# Side-chain recognition in a nanobody designed against Rof

The target is the transcriptional antiterminator Rof from Oceanospirillales.

Target sequence: MPDADPFILDCDLHDYLEIACLFHYRVRLILTDQAPVEGVARTTLTESGSREWLRLDIGSEHRDIELHRLKQLEVLTPNARFREVRFR

Starting nanobody, numbered sequentially along the chain: QVQLQESGGGLVQAGGSLRLSCVASGRSLSDSFDVWFRQAPGKERKFVAAIMGDWIEYAESVKGRFTISRDNAKNTVHLQMNSLKPEDTAVYYCHSYDRRTRRRYWGKGTQVTVSS

Computed backbone of the complex, before any changes:
């Protein structure tokens, strides 16, 4: 990941999601078994049973992406604190 | 279980200072990502300042005037606001993301009014 450094903030992958939501980064999500999705990171959500989601604004709508499906997040917003995070 | 309560808002003249506090009660948030937001009437809520460990960020409009800090012993986040301007008038909200449980909490807000 040439533009991502998961150790810059002593952060885990969820911390990067919170930063993306805080600054409303435009991101491109690389997903398992689905086409990539682009949108503005809005918030994370936790449902009962410990399922976790990232809410992404896409135009006038939103889409909730379950975190276990995320392979990679690319930041498209210029001058962001990070560019790319790989999930496992 | 965790409740956030802001305090320290009020009416102040331009050029003055206020210190906001956000106290977490119920459970300790010893490892958190804390953020101050503000919302003026009819406007969207906007980022003001964030702190996570040694990482600190400010909105451009408040850099050099506002300082965020955290007192872990008191489970409190502060926002020192100096050189206040009328455009700083808003309800200020604290937000805390608990990095251990991945839960988030919001305070109810405290009004800051800066008169010219």
């Amino acid at each position: 990941m040439p533009d991502a450094d998961p150790f810059i903030l002593d952060c885990d992958l969820h911390d990067y999601l919170e930063i993306a939501c805080l600054f409303h980064y435009r991101v491109r999500l690389i997903l398992t078994d689905q086409a990539p999705v682009e949108g503005v990171a809005r918030t994370t959500l936790t449902e009962s049973g410990s399922r976790e989601w990232l809410r992404l604004d896409i135009g006038s709508e939103h889409r909730d992406i379950e975190l276990h499906r995320l392979k990679q997040l690319e930041v498209l917003t210029p001058n962001a604190r990070f560019r790319e995070v790989r999930f496992r | 279980q965790v409740q956030l309560q802001e305090s320290g808002g009020g009416l102040v003249q331009a050029g003055g200072s206020l210190r906001l506090s956000c106290v977490a009660s119920g459970r300790s948030l010893s490892d958190s990502f804390d953020v101050w937001f503000r919302q003026a009437p009819g406007k969207e809520r906007k980022f003001v300042a964030a702190i996570m460990g040694d990482w600190i960020e400010y909105a451009e409009s408040v850099k050099g005037r506002f300082t965020i800090s955290r007192d872990n012993a008191k489970n409190t986040v502060h926002l020192q606001m100096n050189s206040l301007k009328p455009e700083d008038t808003a309800v200020y909200y604290c937000h805390s993301y608990d990095r251990r449980t991945r839960r988030r909490y919001w305070g109810k807000g405290t009004q800051v009014t800066v008169s010219s």

The structures and binding effects described here, however plausible, are computed and not measured.

Round 1. The starting design, the first reference, receives Tyr58Ser in CDR2 and Tyr97Gln in CDR3. Tyr58 makes no lasting contact with the target, while Tyr97 rests against Glu18 on a target helix. Predicted binding is stronger, and the variant becomes the reference. Gln97 keeps the packing and adds a hydrogen bond to Glu18, the likeliest source of the gain, although neither substitution is tested alone. The binder's Trp55 also reaches target Ile19, and its Arg99 trades a hydrogen bond to the backbone of target Asp10 for a salt bridge with Asp12.

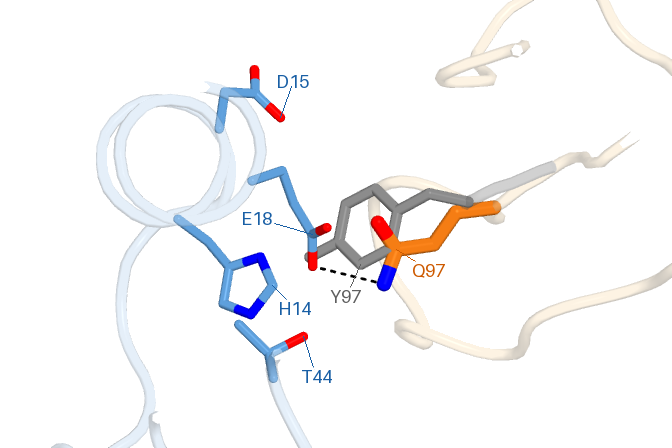
Tyr97Gln, with the old side chain gray, the new one orange, and target His14, Asp15, Glu18 and Thr44 blue. In every panel, a dashed line is a polar contact in that particular model; the text follows the consensus of the predictions, so the two can differ.

Round 2. Gln97Phe and Arg102Asp both alter CDR3. Gln97 hydrogen-bonds to target Glu18; Arg102 lies against target His14 and Glu52, forms a salt bridge with the latter and hydrogen-bonds to the Leu9 backbone. Predicted affinity is far lower. No reliable binding geometry emerges, but phenylalanine cannot replace the glutamine's hydrogen bond, and aspartate probably repels Glu52.

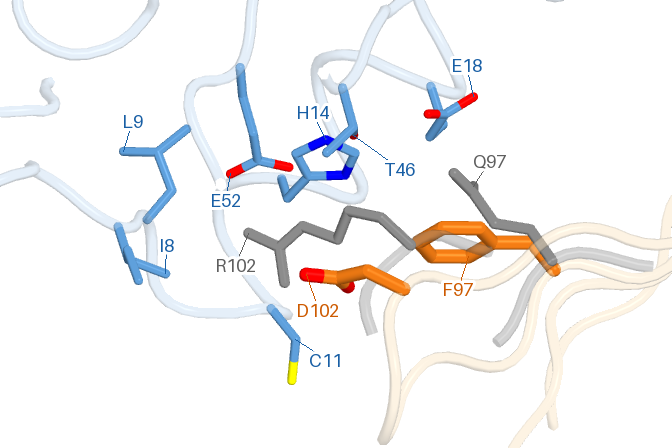
Arg102Asp and Gln97Phe overlaid on the reference pose, near target Leu9, His14, Glu18 and Glu52.

Round 3. Glu57Tyr in CDR2 accompanies Arg99Ser in CDR3. Glu57 touches target Phe23 and pairs with Arg81, while Arg99 touches target Cys11 and bridges Asp12 and Asp15. The pair is computed to be strongly unfavorable. The binder cannot be placed with confidence. Both substitutions remove a charge, and serine is probably too short to span the two aspartates.

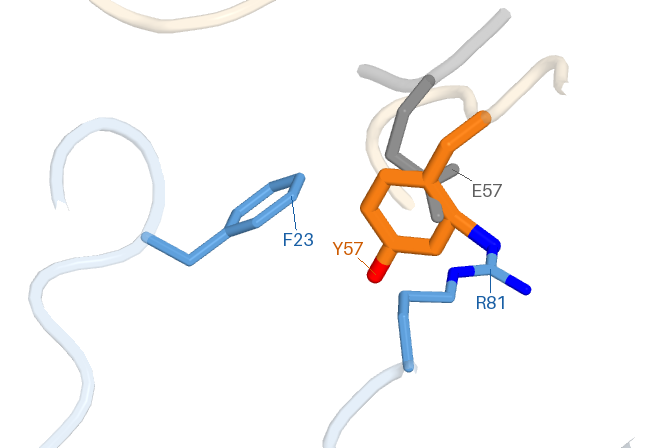
Glu57Tyr beside target Phe23 and Arg81.

Round 4. Val35Thr changes a CDR1 contact with target Leu22, and Glu57Arg changes the partner of target Arg81. The modelled interface deteriorates. Thr35 only grazes Leu22, and Arg57, though still against target Phe23 and Arg81, brings two positive charges together. Repulsion, a polar hydroxyl at a hydrophobic contact, or both may be responsible.

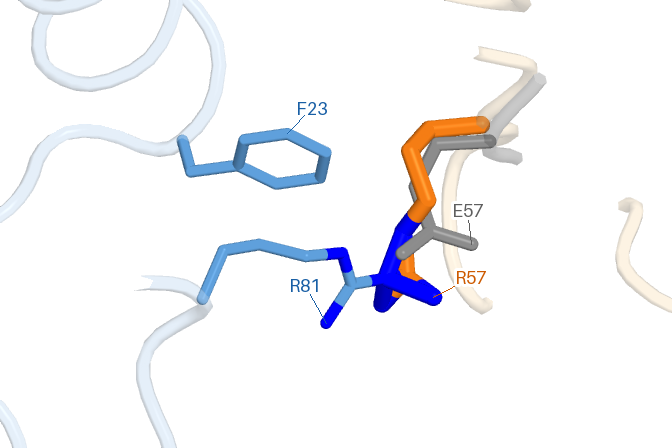
Glu57Arg with target Phe23 and Arg81.

Round 5. Phe33Ile in CDR1 is combined with Gln97Arg. Phe33 covers target Glu18, Ile19 and Leu22, and Gln97 bonds to Glu18. Predicted binding is much weaker, with no dependable pose. Arginine complements glutamate in charge but may be too long for this site, while isoleucine lacks the ring's broad face.

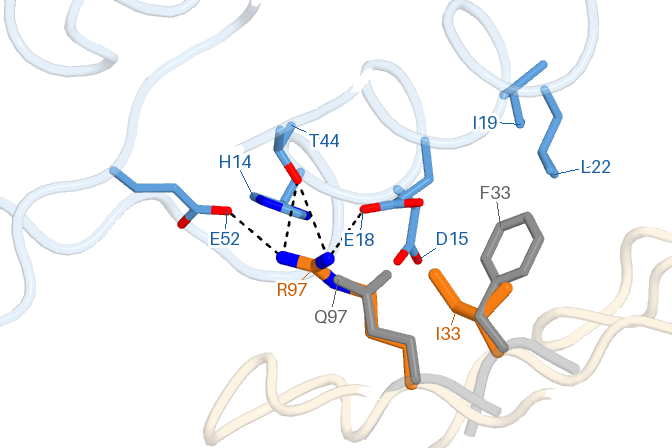
Gln97Arg and Phe33Ile among target residues including Glu18, Ile19 and Leu22.

Round 6. Val35Leu and Glu57Pro replace the valine on target Leu22 and the glutamate on target Phe23 and Arg81. Predicted affinity is essentially unchanged, and the reference stays. Leu35 still meets Leu22, and Pro57 keeps only Phe23. The binder's Met52 leaves target Asp15 and takes over Ile19 and Leu22 from binder Phe33, while its Trp55 reaches Arg81. The salt bridge at position 57 thus appears dispensable, at least when neighbors repack.

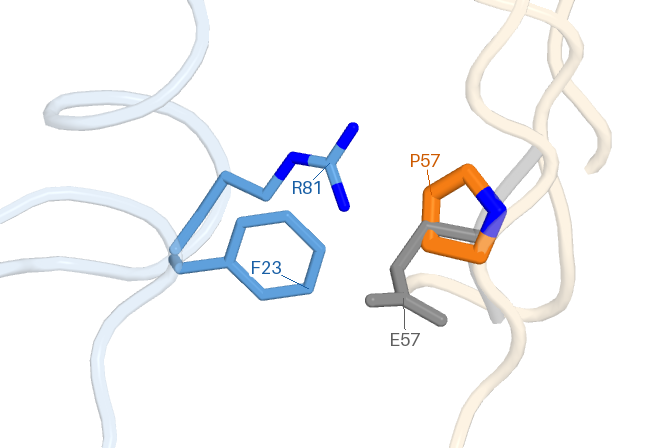
Glu57Pro next to target Phe23 and Arg81.

Round 7. Glu57Asp shortens the partner of target Arg81. Arg104His replaces a CDR3 residue that forms a salt bridge with target Glu18 and a hydrogen bond with Thr44. The variant is inferior by the score. Asp57 retains only target Phe23, His104 hydrogen-bonds to Glu18 and Thr44, and binder Trp55 leaves target Ile19. The histidine's contacts probably fail to offset the lost charge pairing and packing.

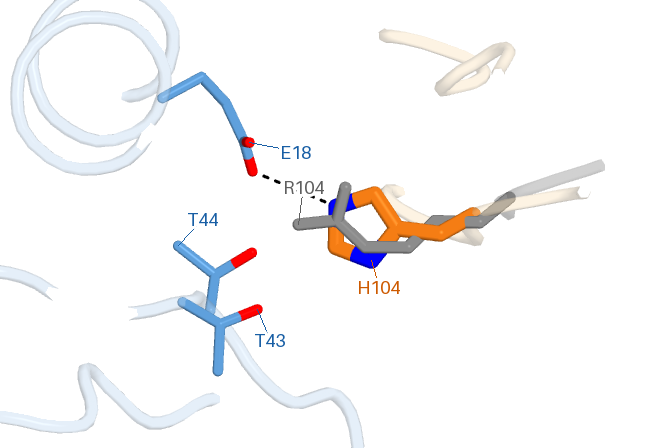
Arg104His with target Glu18, Thr43 and Thr44.

Round 8. Phe33Arg replaces the ring over target Glu18, Ile19 and Leu22, and Arg104Leu the partner of target Glu18 and Thr44. Predicted binding is weaker. Arg33 touches only Glu18, and Leu104 finds no stable partner. The binder's Val35 and Trp55 lose target Leu22 and Phe23, respectively, and its Met52 shifts from target Asp15 to Ile19. The chemistry seems mismatched at both sites, with charge on a largely hydrophobic patch and hydrocarbon on a polar one.

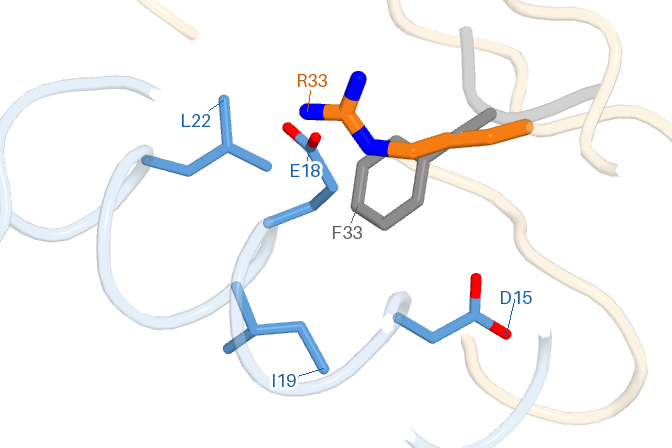
Phe33Arg beside target Asp15, Glu18, Ile19 and Leu22.

Round 9. Val35Ser and Arg99Glu alter, respectively, the contact with target Leu22 and the salt bridges to target Asp12 and Asp15. The modelled interface deteriorates sharply, leaving the pose uncertain. Glutamate would face two like charges, and serine offers the leucine little nonpolar surface.

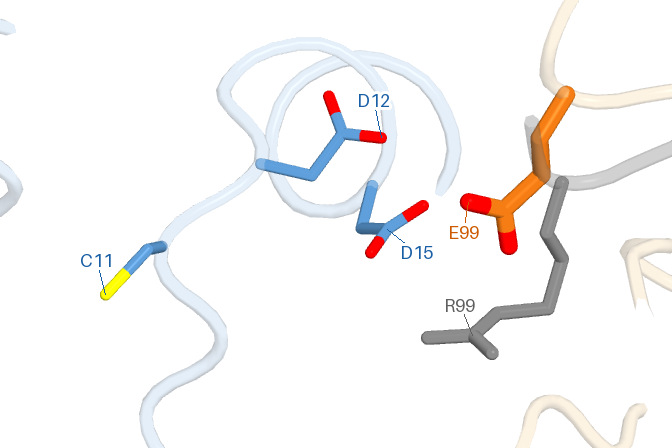
Arg99Glu with target Cys11, Asp12 and Asp15.

Round 10. Glu57Arg, at the residue paired with target Arg81, joins Arg102Lys, at the residue engaging target Leu9, His14 and Glu52. Predicted affinity is much lower, and the model settles on no clear complex. Glu57Arg costs less in round 4, which suggests that position 102 needs arginine's flat, hydrogen-bonding guanidinium group as well as its charge.

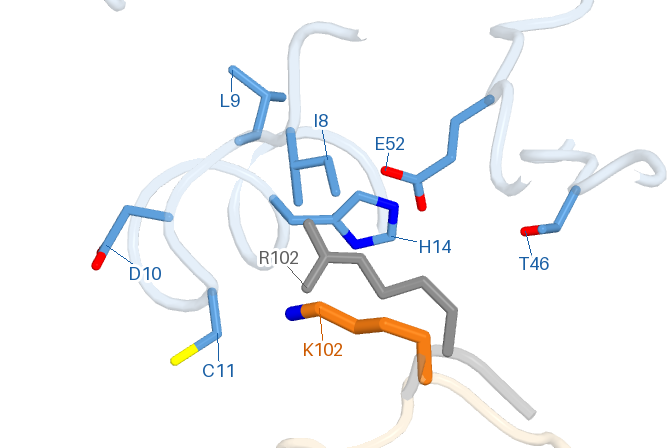
Arg102Lys superimposed on the reference pose, near target Leu9, His14 and Glu52.

Round 11. Glu57Asp and Arg102Thr revisit the same positions, one facing target Phe23 and Arg81, the other target Leu9, His14 and Glu52. The combination is computed to be highly unfavorable. Its contacts cannot be assigned, but a short, neutral threonine presumably cannot reach both the Leu9 backbone and Glu52.

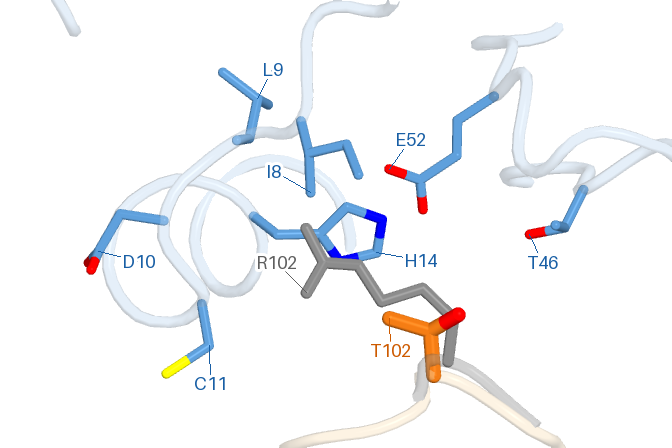
Arg102Thr placed on the reference pose, with target Leu9, His14 and Glu52.

Round 12. Phe33Leu and Gln97Asn change two residues that meet at target Glu18, the first also covering Ile19 and Leu22. By the score, the variant is far inferior. No trustworthy geometry results. Each substitution preserves hydrophobic or polar character, so the loss suggests that shape or reach matters at one or both sites.

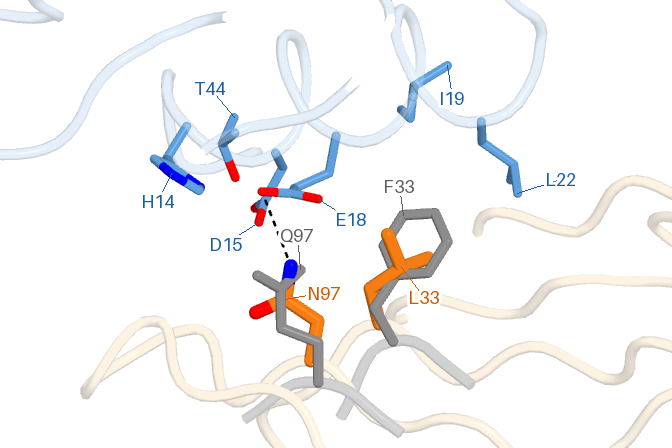
Phe33Leu and Gln97Asn near target Asp15, Glu18, Ile19 and Leu22.

Round 13. Val35Leu, at the contact with target Leu22, is paired with Arg99Glu, at the contact with target Cys11, Asp12 and Asp15. Predicted binding is far weaker, and the binder's placement is unresolved. Since Leu35 is tolerated in round 6, charge reversal beside the aspartates is the more likely cause.

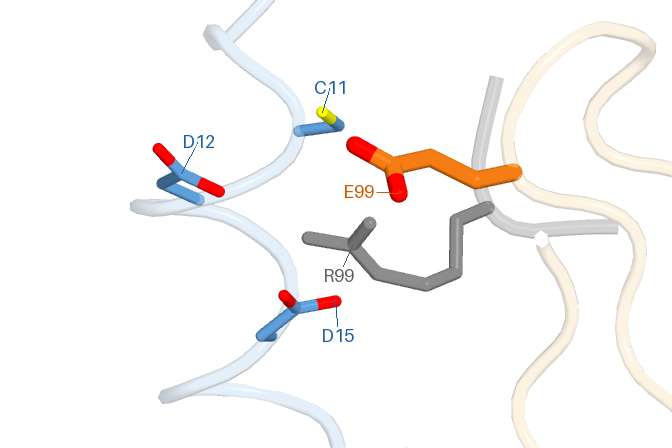
Arg99Glu overlaid on the reference pose, beside target Cys11, Asp12 and Asp15.

Round 14. Phe33Met exchanges the ring on target Glu18, Ile19 and Leu22 for a flexible chain, and Arg102Gly removes the side chain at target Leu9, His14 and Glu52. Predicted affinity is markedly lower. There is no reliable structure to inspect, but the result matches the other replacements of Arg102, and methionine may add to the cost.

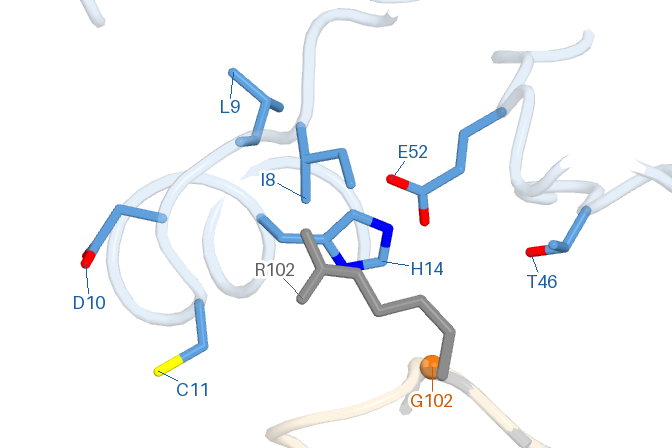
Arg102Gly laid on the reference pose, near target Leu9, His14 and Glu52.

Round 15. Arg102Gln and Arg104Trp replace the CDR3 arginines paired with target Glu52 and Glu18, respectively. The modelled interface deteriorates severely, and no convincing pose remains. Removing two positive charges opposite an acidic surface is a plausible cause, perhaps compounded by tryptophan's bulk.

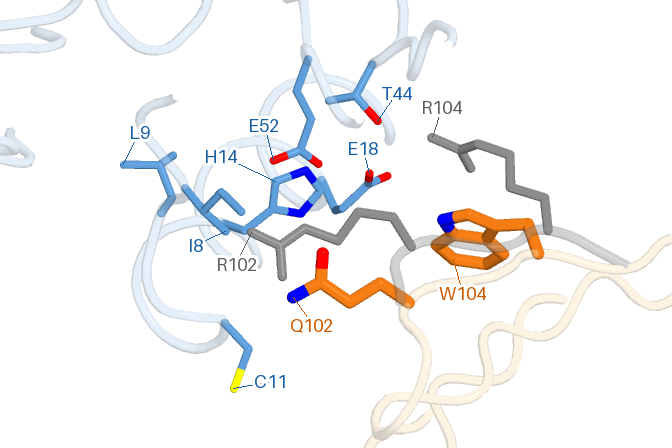
Arg102Gln and Arg104Trp on the reference pose, with target His14, Glu18, Thr44 and Glu52.

Round 16. Arg99Lys and Arg104His change the arginine at target Cys11, Asp12 and Asp15 and the one at target Glu18 and Thr44. The pair is computed to be unfavorable. Lys99 retains only the Asp15 salt bridge, His104 bonds only to Thr44, and binder Arg102 loses the backbone of target Leu9. Lysine's compact charged tip seems unable to serve both aspartates.

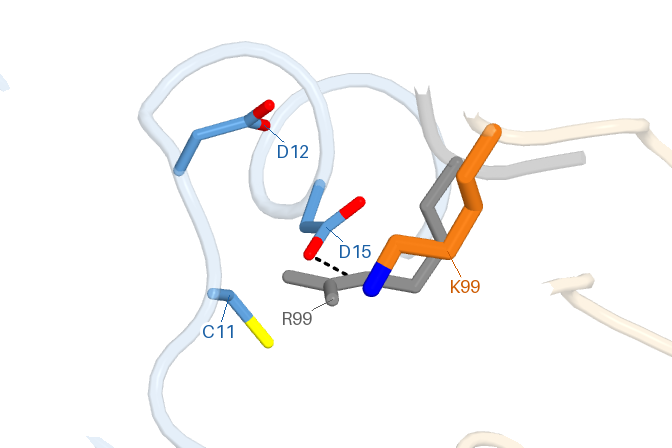
Arg99Lys beside target Cys11, Asp12 and Asp15.

Round 17. Met52Lys in CDR2 comes with Arg99Met. Met52 rests on target Asp15, and Arg99 pairs with both that residue and Asp12. Predicted binding is much weaker. The geometry is undetermined, but a new positive charge at position 52 apparently cannot stand in for the one removed at 99.

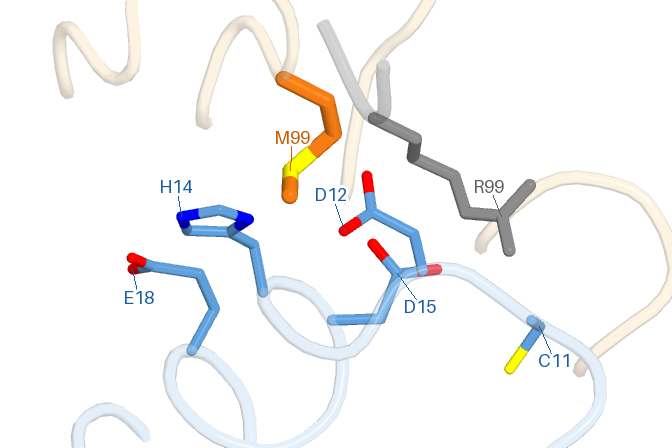
Arg99Met among target Cys11, Asp12, His14, Asp15 and Glu18.

Round 18. Met52Lys, at the contact with target Asp15, now accompanies Arg104Lys, at the contact with target Glu18 and Thr44. The modelled interface improves, and both substitutions enter the reference. Lys52 keeps the packing against Asp15 and adds a salt bridge. Lys104 gives up Glu18 but hydrogen-bonds to target Thr43 and to the side chain and backbone of Thr44, while binder Trp55 loses target Phe23. With Arg99 present, extra charge at Asp15 plausibly helps, although either lysine could account for the gain.

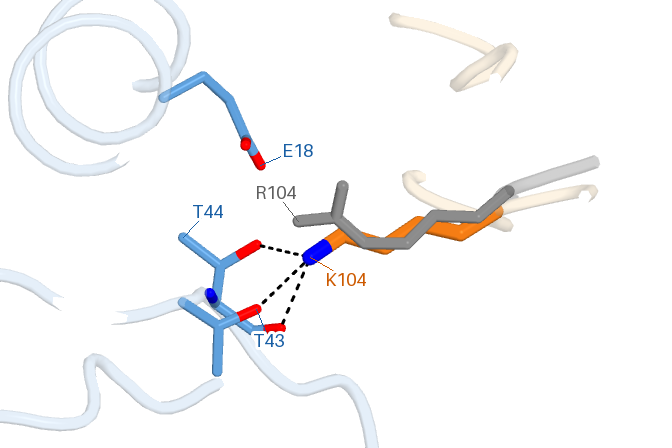
Arg104Lys with target Glu18, Thr43 and Thr44.

Round 19. Glu57Gly removes the side chain on target Phe23 and Arg81, and Arg103Glu reverses a CDR3 charge that has no persistent target partner. Predicted affinity is higher, and the variant becomes the reference. Gly57 makes only glancing contact, but binder Trp55 now lies against Phe23 and Arg81, and the backbone of binder Ile56 hydrogen-bonds to Arg81. The binder's Lys63 no longer sits near that like charge, and its Lys104 loses target Thr43. Glycine may let CDR2 settle against the target. Glu103 remains unengaged, so the contacts do not explain any contribution from it.

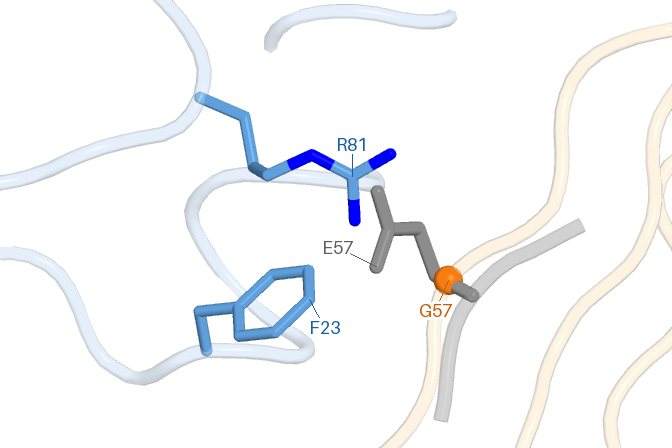
Glu57Gly beside target Phe23 and Arg81.

The best design overall is that of round 19, which carries Met52Lys, Glu57Gly, Tyr58Ser, Tyr97Gln, Arg103Glu and Arg104Lys. Its predicted binding is far stronger than that of the starting design, and its interface is modelled with confidence.

Final sequence: QVQLQESGGGLVQAGGSLRLSCVASGRSLSDSFDVWFRQAPGKERKFVAAIKGDWIGSAESVKGRFTISRDNAKNTVHLQMNSLKPEDTAVYYCHSQDRRTREKYWGKGTQVTVSS

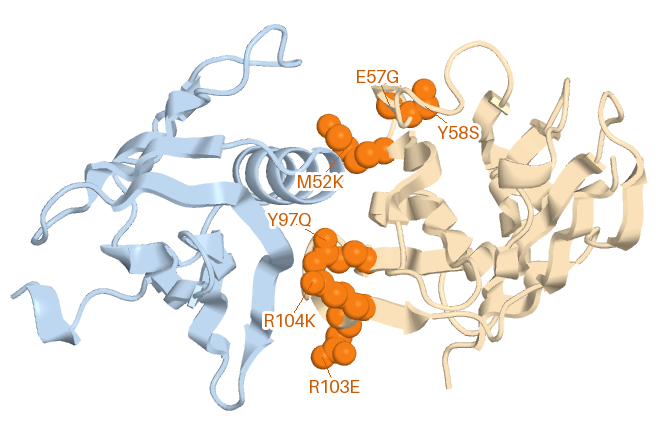
The final complex, with the target pale blue, the binder pale orange and side chains that differ from the start as orange spheres.

Against the acidic face of Rof, the predictions favor precisely placed positive charges and hydrogen-bond donors. The binder's Arg99 spans target Asp12 and Asp15, and its Arg102 joins target Leu9, His14 and Glu52. Every variant lacking either arginine has weaker predicted binding, even with lysine in its place, though each also carries a second substitution. Around them, the favored binder residues are Lys52 for target Asp15, Gln97 for target Glu18 and Lys104 for target Thr44.

For the hydrophobic patch of target Ile19, Leu22 and Phe23, the predictions favor keeping the binder's aromatic Phe33 and a nonpolar residue at 35. Binder Phe37, Phe47 and Trp55 complete this cover, and its Glu44 pairs with target Arg42, although these residues are never varied. Position 57 needs no acid when neighboring packing and the CDR2 backbone engage target Arg81. The changes to avoid, by these predictions, are acidic or neutral residues at 99 and 102, polar groups at 33 and 35, positive charge at 57, and seemingly conservative substitutions that sacrifice reach or shape at the central contacts.